# Stepwise side-chain swaps in a minibinder against an Ani s 5-like protein

The surface covered by the binder combined a hydrophobic stretch at the start of the target chain, a patch of acidic side chains, a short loop between helices, and nonpolar residues near the chain's end. The target was an SXP/RAL-2 family protein with an Ani s 5-like cation-binding domain, from Strongylidae, and the sequence may represent just one domain.

Target sequence: MRAFIFATLLVALCYADDSSLFIDELEELVPSMQDKNELEGLEEDETMIRYDKKKKLDEILARQSEDIKKAYAMQVEREKLKHRENFEKKMVKATNPAVKEYLQQIEAINNDLSISEQSAKEKIKNVGLTTFPQV

Starting minibinder, 71 residues: MTRGKRRRREELRRAIRPAMDPAIAFLRRQGDDERIRALVRAFNAGDLPLAALIVLQTMAMRVEDRKRRGQ

The binder's first helix ran from the acidic patch (D17, D24, E25, E43, E79) along the hydrophobic stretch (F4 to Y15). Its third helix reached target K93 to V99, as well as F132 and P133.

All structures and binding outcomes here were computed, and none was measured. Each step changed the best design so far, called the parent sequence, and was compared with it.

## 1. Position 8

The first swap was R to S at position 8, in the binder's first helix. The arginine had rested against target D17 and formed a salt bridge with E43.

The variant ranked lower and was discarded. S8 made no lasting contact, and the binder's neighboring links to target D24 and E25 disappeared too. Serine probably lacked both the reach and the charge to engage the acidic patch.

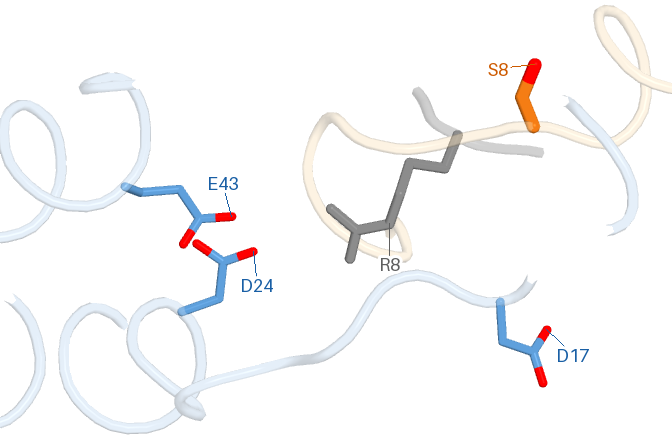
R to S at binder position 8 near target D17, D24 and E43, with the old side chain gray, the new one orange and target residues blue. Here and below, any dashes link polar atoms that lie close in one sampled model; the text follows the consensus of the predictions, so the two can differ.

## 2. Position 60

In the third helix, A to E at position 60 replaced a small side chain lying against target N96.

The result was a large predicted loss, and the parent sequence stayed. E60 hydrogen-bonded to N96 and touched F4 and F132, but the binder shifted and its K5 lost the salt bridge to target E25. Pushing a larger, charged group against aromatic rings likely cost more than the hydrogen bond returned.

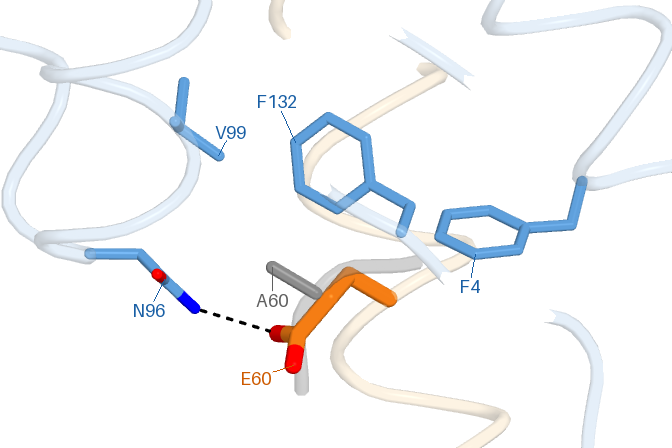
A to E at binder position 60, with target F4, N96, V99 and F132.

## 3. Position 52

Next came A to I at position 52, where the third helix met target Y15.

This design underperformed in silico and was dropped. I52 only grazed target V11, while other binder residues lost their packing against A7, A12 and C14. The branched side chain may have fitted poorly, so that added hydrophobic bulk brought no added packing.

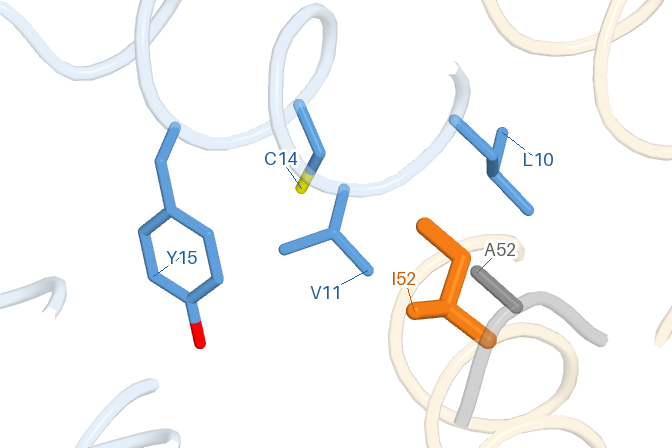
A to I at binder position 52, with target L10, V11, C14 and Y15.

## 4. Positions 18 and 57

This step combined P to R at position 18 with Q to E at position 57. The first-helix proline had touched target A7. The third-helix glutamine had packed on A94 and V99 and hydrogen-bonded to T95 and to the backbone of K93, T95 and N96.

Together the swaps were predicted to be beneficial, and both entered the parent sequence. R18 lay against target L10, while E57 kept the glutamine's contacts except the K93 bond and also packed on T95. A carboxylate is a good acceptor for backbone NH groups, and removing a proline can steady a helix. Either effect could have contributed, as neither swap was tested alone.

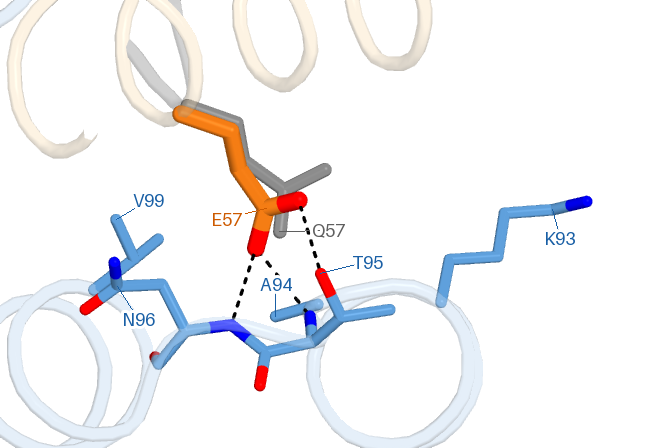
Q to E at binder position 57, with target K93, A94, T95, N96 and V99.

## 5. Position 49

The swap P to N at position 49 altered a third-helix residue whose backbone had hydrogen-bonded to target Y15.

The variant ranked higher, so N49 was carried forward. It formed a hydrogen bond to target K90, and binder R3 gained a backbone bond to E28, although a few contacts elsewhere lapsed. Asparagine probably helped by offering a polar group that proline's ring could not.

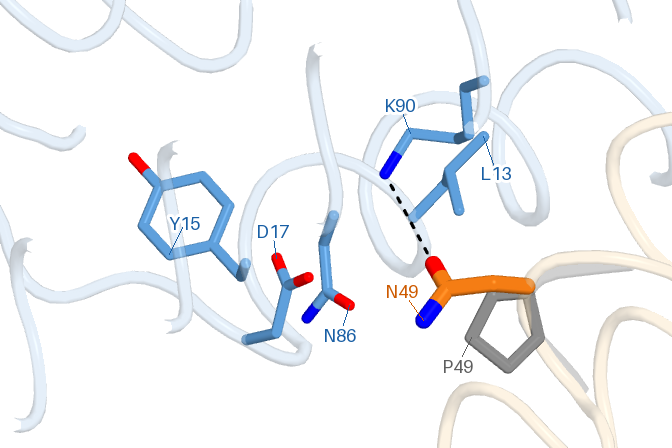
P to N at binder position 49, with target L13, Y15, D17, N86 and K90.

## 6. Position 57

With E to D at position 57, the side chain kept its charge but became one carbon shorter. The glutamate had bonded to target T95 and N96 and packed across A94, T95 and V99.

A predicted loss followed, and E57 remained. Aspartate still bonded to T95 but gave up the N96 bond and the packing. Charge alone was evidently insufficient, and reach seemed to matter.

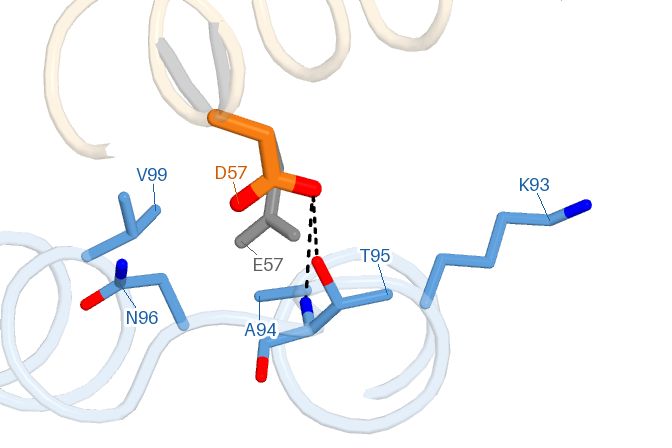
E to D at binder position 57, with target K93, A94, T95, N96 and V99.

## 7. Position 16

In the first helix, I to T at position 16 changed a residue that by now only brushed target L9.

The swap was predicted to be neutral and was not kept. T16 made similarly faint contact with V11. Small changes appeared elsewhere, but this side chain seemed to contribute little in either form.

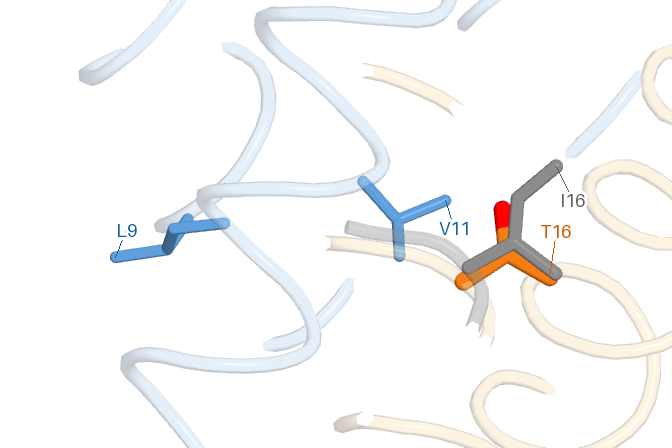
I to T at binder position 16, with target L9 and V11.

## 8. Position 5

Near the start of the first helix, K to L at position 5 replaced a lysine that formed salt bridges with target E25 and E79.

The parent sequence outperformed this variant in silico and was retained. L5 scarcely reached target D24, and both salt bridges were gone. A hydrocarbon side chain presumably had little to offer among carboxylates.

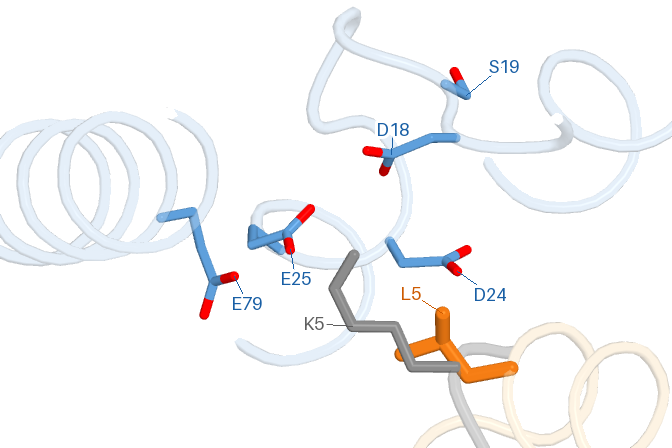
K to L at binder position 5, with target D18, S19, D24, E25 and E79.

## 9. Position 11

The swap E to Y at position 11 involved a first-helix residue in marginal contact with target A12.

The ranking was essentially unchanged, as was the parent sequence. Y11 merely skimmed target C14, suggesting that the ring found no pocket to fill.

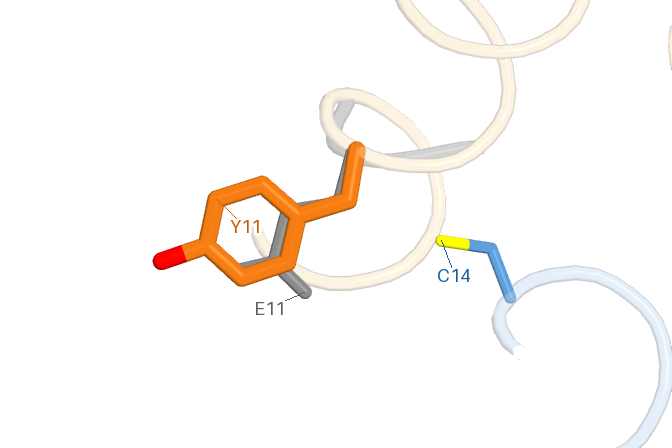
E to Y at binder position 11, with target C14.

## 10. Positions 8 and 57

Here R to H at position 8 accompanied E to S at position 57. In the parent sequence, R8 formed salt bridges with target D24 and E43, packed on Y15 and bonded to its backbone. E57 held the T95 and N96 loop.

The pair was predicted to be strongly deleterious and was set aside. H8 touched target C14 and bonded to its backbone but made no salt bridge, while S57 hardly reached V99. Polar anchors in both helices were lost at once, which probably explained the size of the drop, though their shares could not be separated.

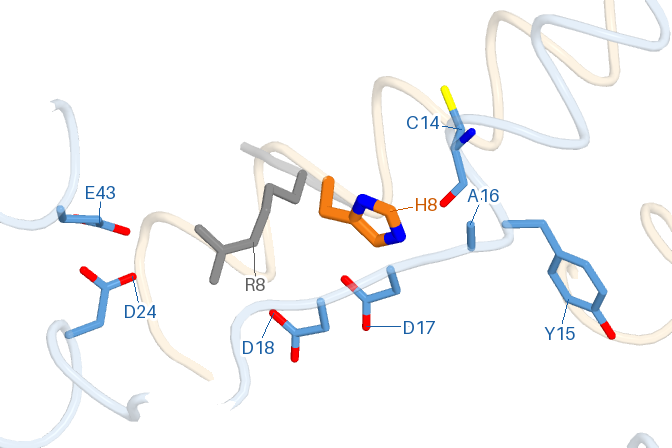
R to H at binder position 8, with target C14, Y15, A16, D17, D18, D24 and E43.

## 11. Position 5

The swap K to E at position 5 reversed the charge of the residue paired with target E25 and E79.

It ranked lower, leaving K5 in place. E5 sat close to those same glutamates, probably turning attraction into repulsion. Together with the leucine result, this pointed to a preference for positive charge.

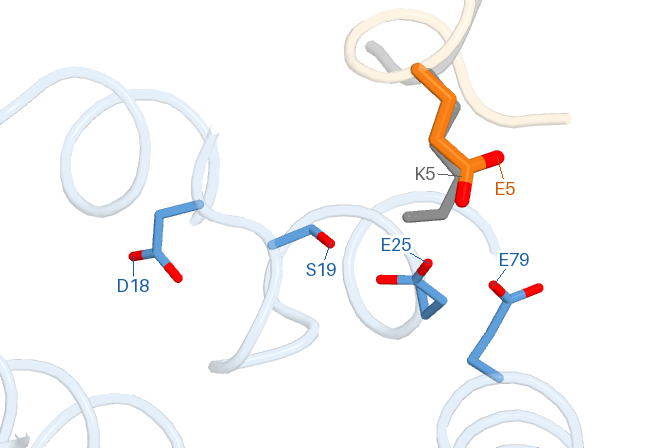
K to E at binder position 5, with target D18, S19, E25 and E79.

## 12. Positions 5 and 57

This step paired K to R at position 5 with E to F at position 57. The lysine had bridged target E25 and E79, and the glutamate had bonded to the T95 and N96 loop.

The design fell far below the parent sequence in silico, and neither swap was kept. R5 preserved both salt bridges and added a bond to the backbone of target D18. F57 lay against N96 without hydrogen bonds, while binder L53 and A60 lost contact with A94 and N96, respectively. Phenylalanine was the likelier cause, but arginine was never tested alone.

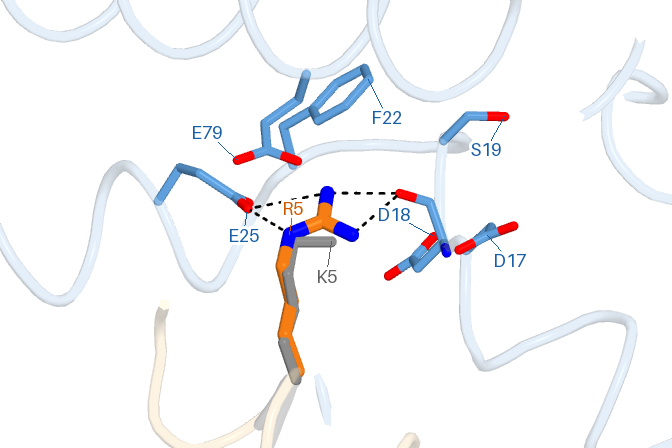
K to R at binder position 5, with target D17, D18, S19, F22, E25 and E79.

## 13. Positions 57 and 62

The third helix received E to Q at position 57 and R to I at position 62. E57 had gripped the target loop, while R62 had rested against target R2, a like charge.

The combination was predicted to be deleterious and went no further. Q57 kept the hydrogen bonds but no longer packed on T95, and I62 settled against target F4. These contacts did not readily explain the loss. A preference for glutamate would agree with step 4, but the second swap left that uncertain.

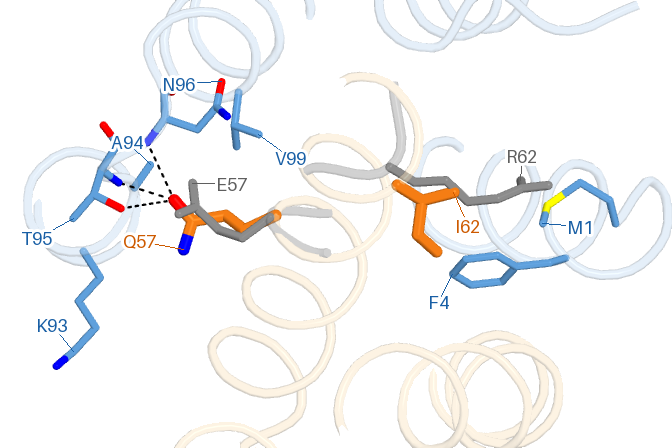
E to Q at binder position 57 and R to I at position 62, with target M1, F4, K93, A94, T95, N96 and V99.

## 14. Position 52

The swap A to Q at position 52 lengthened a side chain that now lay against target L13.

This variant outperformed the parent sequence in silico and replaced it. Q52 hydrogen-bonded to target K90 and the L13 backbone, and the binder's first helix gained packing on L9, A12 and L13. Unlike the isoleucine tried in an earlier background, glutamine had a flexible chain and a polar tip, which apparently let it link separate parts of the target.

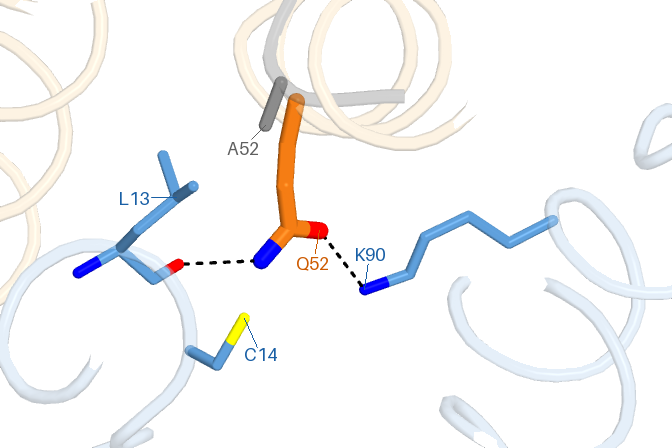
A to Q at binder position 52, with target L13, C14 and K90.

## 15. Position 25

In the first helix, A to D at position 25 changed a residue with no persistent target contact.

There was no clear predicted gain or loss, and A25 stayed. D25 did not engage the target either, so despite a few new contacts elsewhere, the position probably lay too far away to matter.

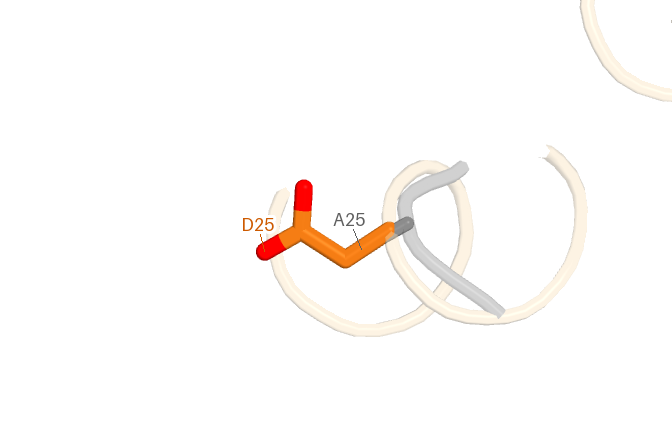
A to D at binder position 25, with no target residue close enough to be drawn.

## 16. Positions 57 and 66

The swaps were E to A at position 57 and R to K at position 66. E57 had bonded to target T95 and N96, whereas R66, farther along the third helix, had only grazed target M1.

The variant ranked lower and was not adopted. K66 touched target V135 and bonded to its backbone, but A57 kept only a faint contact with V99. Losing the loop bonds was the likely cost, although the swaps were not separated.

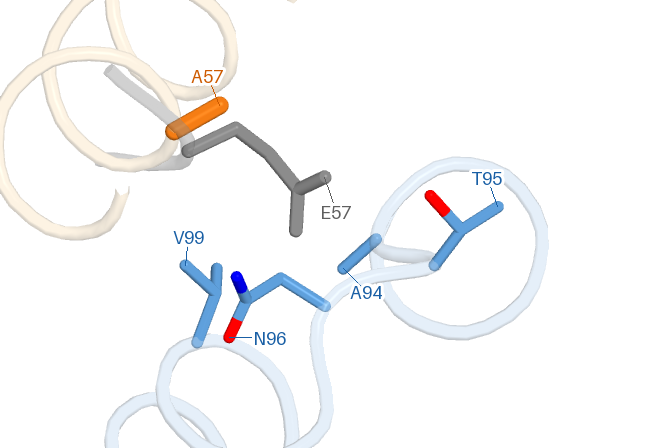
E to A at binder position 57, with target A94, T95, N96 and V99.

## 17. Position 53

The swap L to F at position 53 enlarged a third-helix side chain packed against target K90, K93 and A94.

It brought a large predicted loss, so leucine was retained. F53 touched the same residues, but the binder shifted, and its L12 and A15 lost contact with target L13 and A12, respectively. The rigid ring was probably too bulky to fit without displacing the binder.

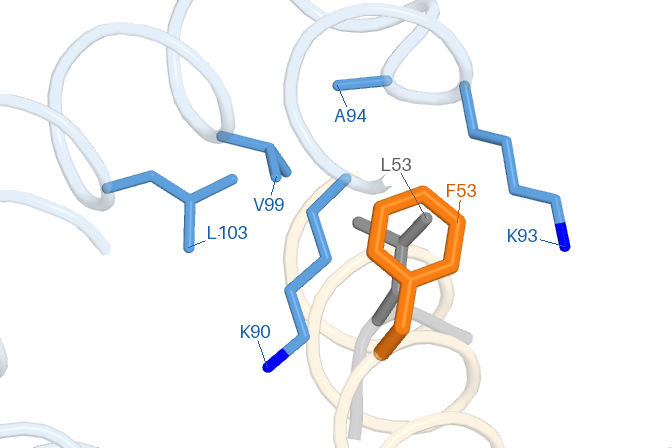
L to F at binder position 53, with target K90, K93, A94, V99 and L103.

## What the predictions favored

The best design came from step 14 and carried P to R at position 18, P to N at position 49, A to Q at position 52 and Q to E at position 57. It ranked far higher than the starting design, with a confidently predicted interface.

Final sequence: MTRGKRRRREELRRAIRRAMDPAIAFLRRQGDDERIRALVRAFNAGDLNLAQLIVLETMAMRVEDRKRRGQ

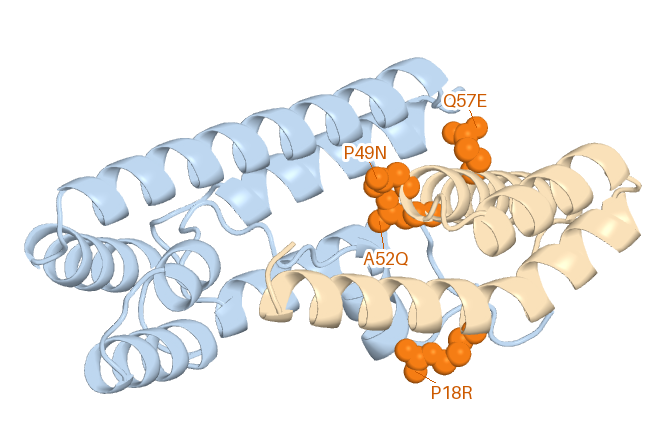
The final complex, with the target pale blue, the binder pale orange and side chains that differ from the start shown as orange spheres.

At the target's acidic patch, the predictions favored long, positive side chains, with binder K5 near E25 and E79 and R8 near D17 and E43. At the T95 and N96 loop, they favored a side chain long enough to pack and hydrogen-bond, as in E57. Near target L13, N86 and K90, they favored the amides N49 and Q52.

Binder L56, M59 and V63 supplied nonpolar packing around target F132, though they were never varied. R18 arrived only as part of a pair, and the swaps at positions 11, 16 and 25 made little difference.

The predictions argued against removing the positive charge at 5 or 8, shortening 57, or placing isoleucine at 52. The largest predicted losses from single swaps came from glutamate at 60 and phenylalanine at 53, where the smaller alanine and leucine were favored.